# Side-chain replacements in a minibinder against phosphoribosylanthranilate isomerase

The target is phosphoribosylanthranilate isomerase, an enzyme of tryptophan biosynthesis, from a Saprospiraceae bacterium.

Target sequence, possibly a single domain: MPAIKIKINKVNNLTDARYFAAMGADYLGFCCNLETERYCSPTRIKEITDWVEGPQFVLELDGWQSLEEIDTLLDFNLGQALHFGAFATYEDQFSLPVFKDIIFENMEQTNISNIDFPVVRSEKNYDSFTENEIDRLKQWISGKNVFLDIPVDGEMLRKMIETLPVYGLILRGGEEEKTGLKSFENLDAIFDILHEYNAE

The site consists mostly of loops and mixes aromatic residues with many acidic ones. An 81-residue minibinder meets it mainly through its second and third helices.

Starting binder: MSQETTAKILEILIEKLEKLAKDDPKAKEALEFLKKNYDLFLSSGGYEDREEFKRMVRKFIKLFLSDDEEDKKEIEKLLEE

Folding the sequences together gives this model.
Amino acid sequence: MPAIKIKINKVNNLTDARYFAAMGADYLGFCCNLETERYCSPTRIKEITDWVEGPQFVLELDGWQSLEEIDTLLDFNLGQALHFGAFATYEDQFSLPVFKDIIFENMEQTNISNIDFPVVRSEKNYDSFTENEIDRLKQWISGKNVFLDIPVDGEMLRKMIETLPVYGLILRGGEEEKTGLKSFENLDAIFDILHEYNAE
Amino acid sequence: MSQETTAKILEILIEKLEKLAKDDPKAKEALEFLKKNYDLFLSSGGYEDREEFKRMVRKFIKLFLSDDEEDKKEIEKLLEE
Repeated sequence: MPAIKIKINKVNNLTDARYFAAMGADYLGFCCNLETERYCSPTRIKEITDWVEGPQFVLELDGWQSLEEIDTLLDFNLGQALHFGAFATYEDQFSLPVFKDIIFENMEQTNISNIDFPVVRSEKNYDSFTENEIDRLKQWISGKNVFLDIPVDGEMLRKMIETLPVYGLILRGGEEEKTGLKSFENLDAIFDILHEYNAE
Repeated sequence: MSQETTAKILEILIEKLEKLAKDDPKAKEALEFLKKNYDLFLSSGGYEDREEFKRMVRKFIKLFLSDDEEDKKEIEKLLEE
């Protein structure tokens, strides 16, 4: 069985980047949207990526960016792929592979012919999916290089990878949670399952 | 944010951009983007989808409505809902 690809969204510090690289992440994404909480400037991306080996680096943009803005960002030569949000529909071909967010509720109506890695995004967790929704998802992702961006804990992840032909998974580092424990224990469980699956 | 509110924001932006697109290639690019994604903006309801929409709207205000205080204020009021 092919190994499940792992992409970490919105990395913004070296400690997290090194942790995820050590855990076997295939892609590290950096948010390039100005004036957002997890924004990572070209200078900061370089400061991080100079000390990280293994993953490919992905430049993440959501909303509307002009083609000129995208070209300016690409001139820094900091990444090996682009990741566009759900509303960024570009007909242009880019020099790099493209990840694109696709909202689960609209996935069947989305043209993916110019997208290398469709990312099906849902805010509800996997246990909240109905049987019909799981069947729709299974049918749509089969035979495609689709990353799933669906909230899971370890138990939900086991169900999901046993039921669906998962090509790749989106995880996030540095997620804020209310007071007390961060979701590091959930990440540990997630990575334990992925490492077990990928060792087979 | 309701579909009605989203549609009101989009109509203001599209009307302004149609005027600007005659002489401004960046405005023409932005107009085409809004038209292509119009139905998606209306159908999207998740928190992250709404935040992505709001960031886009704020960017359009900065780029295209800097001298149009009436439309800017109206859109900013609609964004609060």

All structures are computed, and each effect comes from comparing predicted interfaces, with nothing measured. Every trial starts from the best design so far, and its replacements are carried forward only if they improve on it.

## Trial 1: E29R+S43N

If E29R+S43N is applied, predicted binding goes down. In binder helix 2, E29 touches target W64 and S66 and hydrogen-bonds to the L67 backbone. R29 trades these for contact with target L67 and a salt bridge to D92, while N43 drops serine's hydrogen bond to target N106. The new bridge apparently cannot offset the losses.

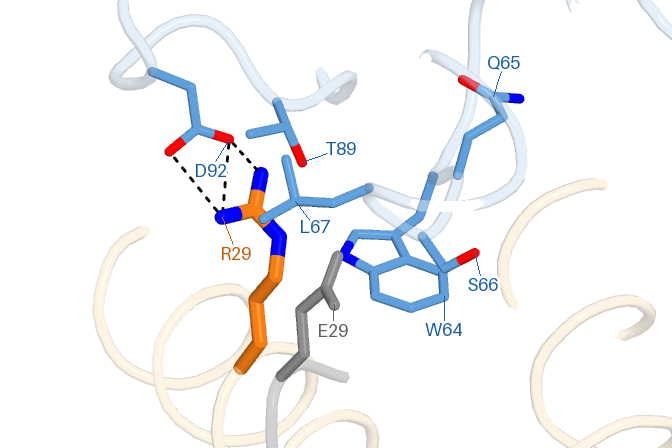
E29R near target W64, L67 and D92, with the old side chain gray, the new one orange and target residues blue. Here and below, any dashes link polar atoms that lie close in one sampled model; some don't hold up in repeat predictions, and the text doesn't count them.

## Trial 2: E29S+F41L

The E29S+F41L mutant is predicted to be affinity-reducing. The short S29 only grazes target W64 and lacks the bond to the L67 backbone. L41, also in helix 2, still meets target F87, so position 29 is the likelier cause, though neither replacement is isolated.

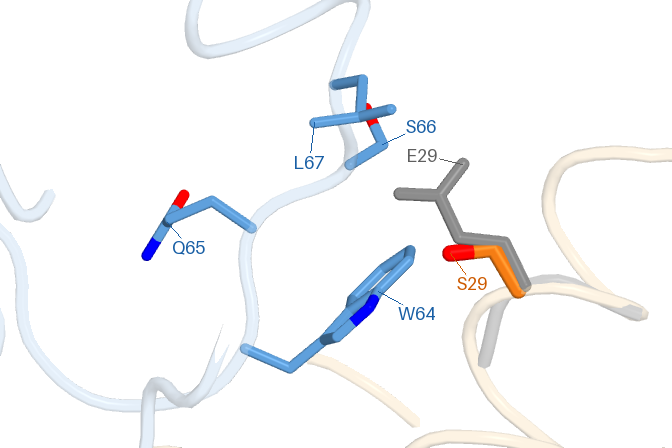
E29S near target W64, S66 and L67.

## Trial 3: K59L

K59L, placed in the best design so far, shifts modelled binding unfavorably. This helix 3 lysine hydrogen-bonds to target Q65 and the W64 backbone and pairs with E69. Leucine merely rests against target W64, suggesting that the charged amino group is what counts here.

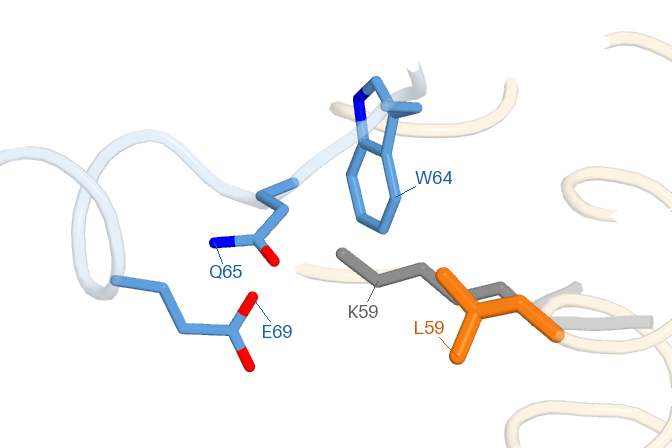
K59L near target W64, Q65 and E69.

## Trial 4: N37F+E52D

Were the binder to take on N37F+E52D, the expected result would be weaker binding. F37 in helix 2 still touches target F87 but cannot hydrogen-bond to its backbone or to T89. In helix 3, the shorter D52 loses glutamate's salt bridge to target R121 and bonds to the G63, A86 and F87 backbones, yet stays near the like-charged D62. Either loss could be responsible.

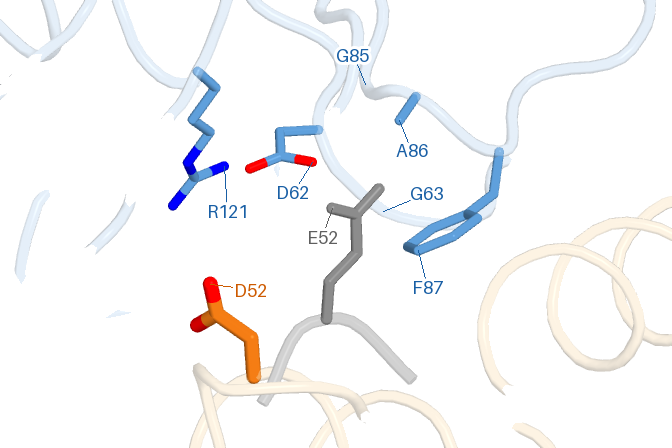
E52D near target D62, F87 and R121.

## Trial 5: L40V

The L40V change is roughly neutral for predicted binding. From helix 2, leucine reaches target F87 and N106, whereas valine reaches only F87. The N106 contact therefore seems dispensable.

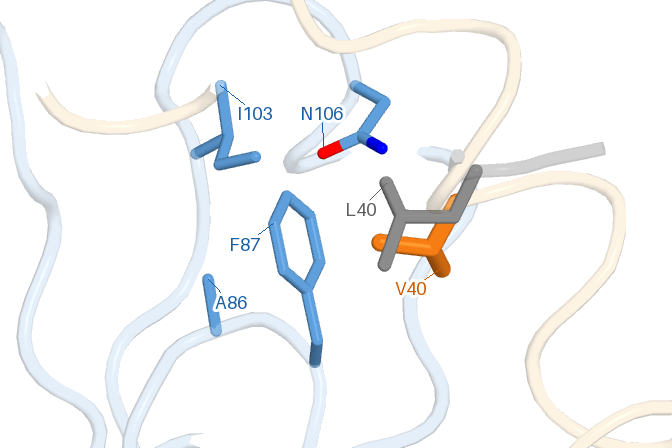
L40V near target F87 and N106.

## Trial 6: E48K+F60A

If E48K+F60A is applied, computed binding falls sharply. In helix 3, K48 keeps the backbone hydrogen bond to target E123 and adds a salt bridge to D149, but A60 no longer reaches target W64 as phenylalanine does. Less cover on that tryptophan plausibly contributes, although binder Y47 also loses its bond to target E123.

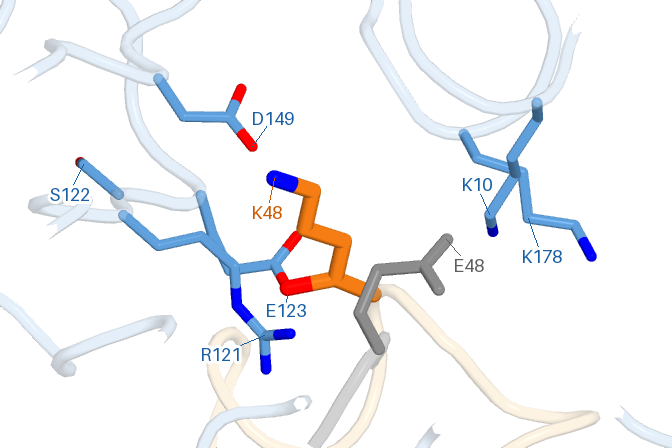
E48K near target E123 and D149.

## Trial 7: F60H+F64L

The prediction classes F60H+F64L as affinity-reducing. Both helix 3 phenylalanines lie against target W64; H60 keeps that contact and L64 does not. A more polar neighbor for the tryptophan, the lost contact, or both may account for the decline.

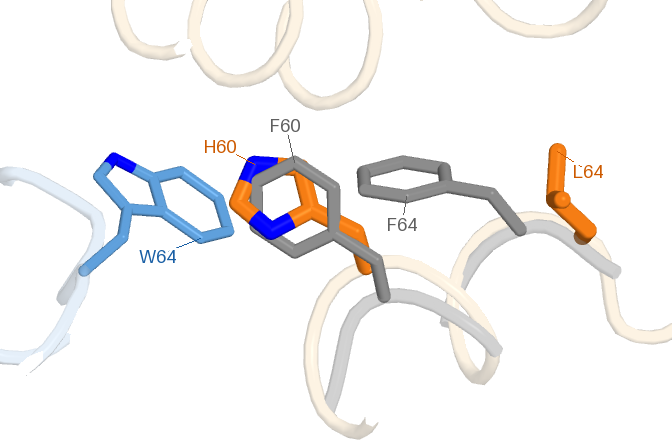
F60H+F64L near target W64.

## Trial 8: N37Q

N37Q leaves predicted binding about where it was. The longer amide preserves the bond to the target F87 backbone but not the one to T89. Binder L40 and F41 leave target F87 while binder E48 gains contact with it, and these shifts may cancel.

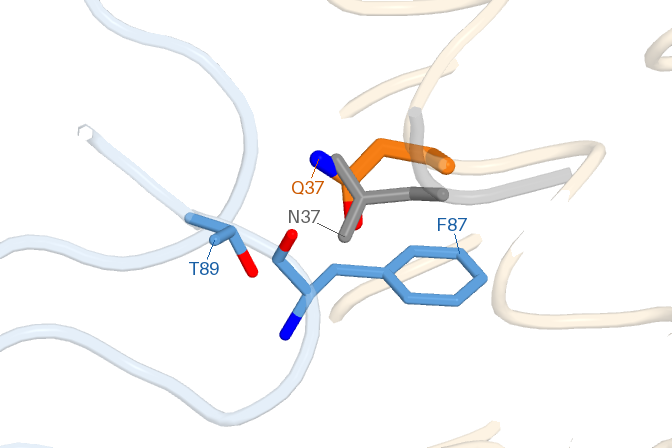
N37Q near target F87 and T89.

## Trial 9: N37D

Were the binder to take on N37D, little change in binding would be expected. Aspartate retains the hydrogen bond to target T89 but loses contact with F87, including the backbone bond. Taken with N37Q, this suggests that either hydrogen bond suffices.

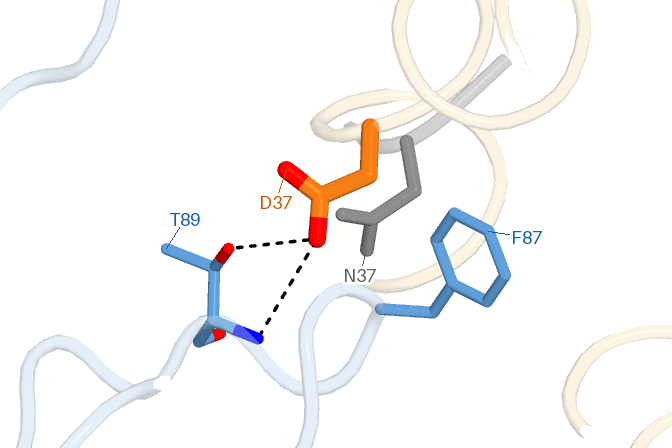
N37D near target F87 and T89.

## Trial 10: D49T

The D49T change helps predicted binding and is carried forward. In helix 3, D49 touches target I103 and forms a salt bridge with R121, but sits close to the acidic E123. T49 hydrogen-bonds to both target R121 and E123 and leans on F87. Exchanging repulsion for hydrogen bonds probably outweighs the lost bridge.

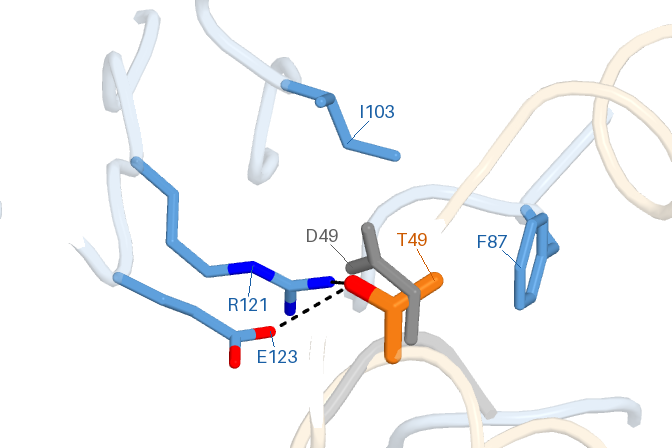
D49T near target F87, R121 and E123.

## Trial 11: F33N+F60M

If F33N+F60M is applied, modelled binding goes up, and both replacements are kept. F33 in helix 2 lies against target W64 and F87. N33 retains the W64 contact and hydrogen-bonds to the target backbone at F87 and T89, while M60 still covers target W64. Satisfying that loop backbone may explain the gain, but methionine's share is not separable.

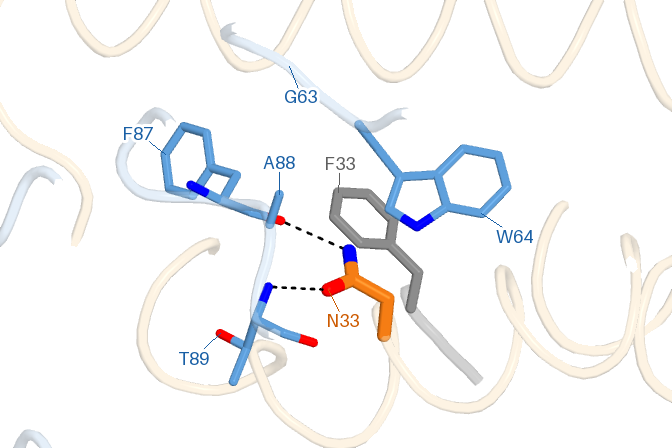
F33N near target W64, F87 and T89.

## Trial 12: S44A+E48Y

The S44A+E48Y mutant is predicted to be strongly affinity-reducing. A44, in a binder loop, loses a marginal contact with target F87. Y48 spreads over target I103, E105, S122 and E123 and hydrogen-bonds to E105. However, the backbone bonds from binder positions 47 and 48 to target E123 disappear, as does T49's bond to target R121. Accommodating the ring may disrupt this network.

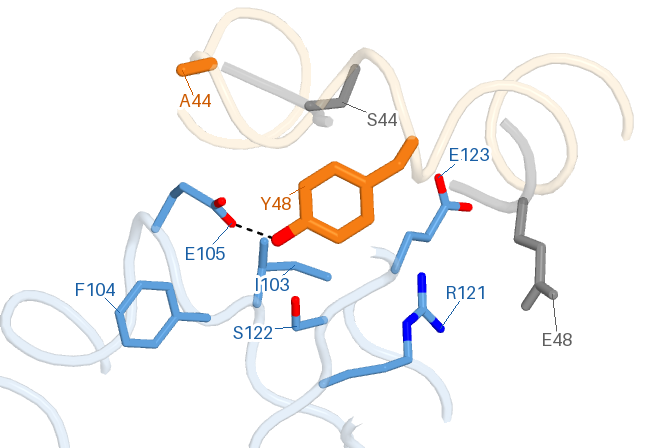
S44A+E48Y near target E105, R121 and E123, with the old binder overlaid on the new pose.

## Trial 13: S43E

S43E, placed in the best design so far, leaves computed binding essentially unchanged. S43 now has no stable target contact and glutamate only brushes target N106, consistent with a peripheral position.

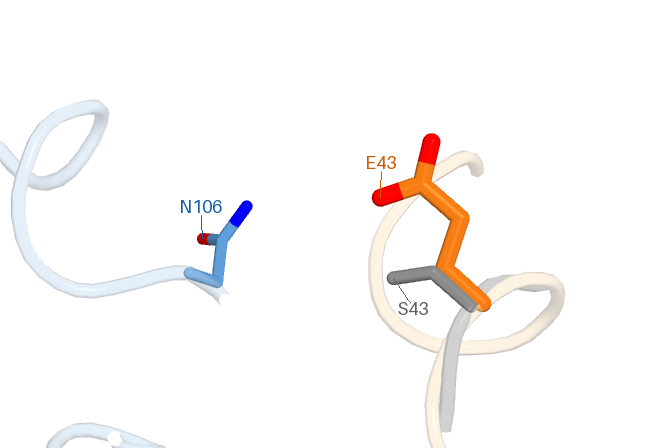
S43E near target N106.

## Trial 14: N37I+F53I

Were the binder to take on N37I+F53I, the predicted result would be a large loss of binding. I37 exchanges the hydrogen bond to target T89 for nonpolar contact with W64 and F87, while I53 in helix 3 stays against target F87. The binder shifts, breaking K26's salt bridge to target E68 and E29's bond to target L67. The branched side chains may fit the earlier pose poorly.

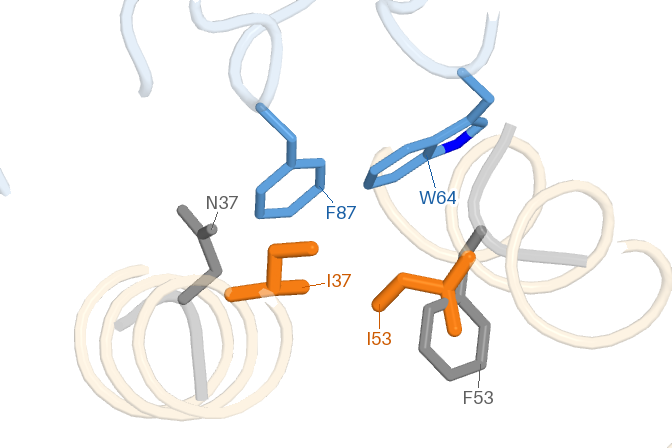
N37I+F53I near target W64 and F87, with the old binder overlaid on the new pose.

## Trial 15: N33V+S43K

The N33V+S43K change is about neutral for modelled binding. V33 touches target W64 and T89 without asparagine's hydrogen bonds, and K43, like serine, finds no lasting partner. Binder N37 switches its bond from target T89 to the F87 backbone, which may partly compensate.

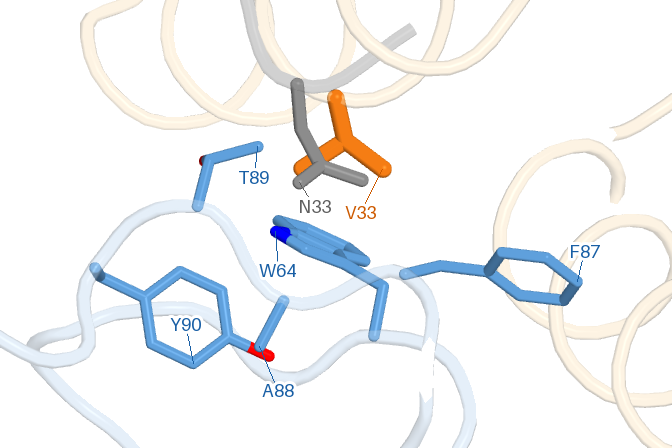
N33V near target W64, F87 and T89.

## Trial 16: F41M+M56V

If F41M+M56V is applied, predicted binding rises, and both replacements are retained. M41 preserves the contact with target F87. In helix 3, M56 touches only target G63, whereas V56 also meets W64 and F87, and binder N37 regains its bond to the target F87 backbone. Together the replacements seem to seat the helices more snugly around the target's aromatic rings.

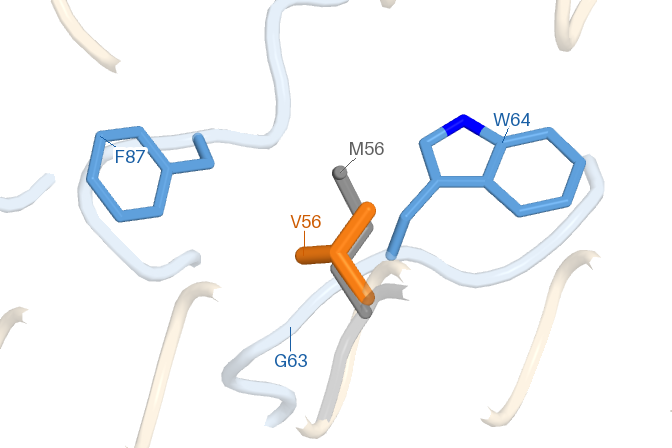
M56V near target G63, W64 and F87.

## Trial 17: E29I+L40W

The prediction classes E29I+L40W as strongly affinity-reducing. I29 loses the bond to the target L67 backbone and lies against T89 and E91. W40 contacts target E105 and N106, giving up leucine's hold on F87 and I103. The binder repositions, and its K26 parts from target E68. The missing polar anchor, the added bulk, or both could drive the movement.

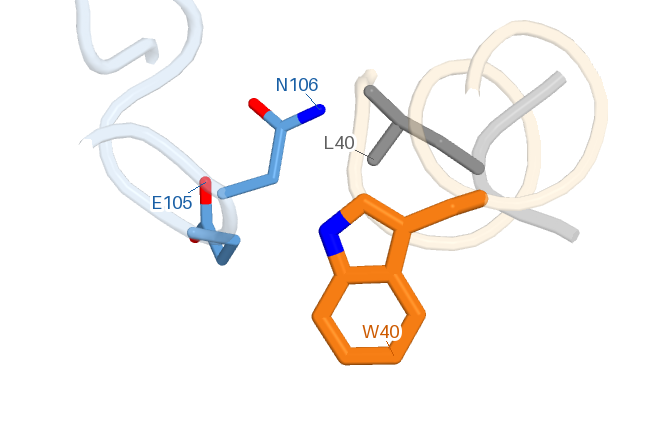
L40W near target E105 and N106, with the old binder overlaid on the new pose.

## The resulting design: F33N+F41M+D49T+M56V+F60M

The best design overall has a confidently modelled interface and is predicted to bind far better than the starting binder.

Final binder: MSQETTAKILEILIEKLEKLAKDDPKAKEALENLKKNYDLMLSSGGYETREEFKRVVRKMIKLFLSDDEEDKKEIEKLLEE

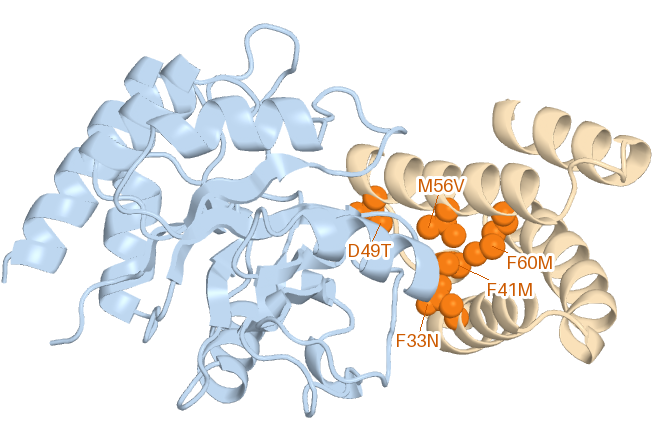
The final complex, with the target pale blue, the binder pale orange and side chains that differ from the start as orange spheres.

## What the predictions favor

The predictions favor nonpolar cover for target W64 and F87, supplied by binder A30, L40, M41, F53, V56 and M60. These side chains need not be aromatic: methionine at 41 and 60 and valine at 56 all arrive in improving pairs.

Around this core, they favor polar groups that reach specific partners. Binder E29 bonds to the target L67 backbone, N33 and N37 to the target loop at F87 and T89, E52 to target R121, and K59 to target Q65 and E69. The binder backbone at 47–49 holds target E123, with neutral threonine preferred over aspartate at 49. Binder position 37 tolerates glutamine or aspartate, 33 and 40 accept valine, and 43 appears permissive.

The clearest replacement to avoid is leucine for binder K59. Paired trials also caution against replacing E29, shortening E52, and placing alanine or histidine at 60, hydrophobic residues at 37, lysine or tyrosine at 48, or tryptophan at 40, although none of these is tested alone.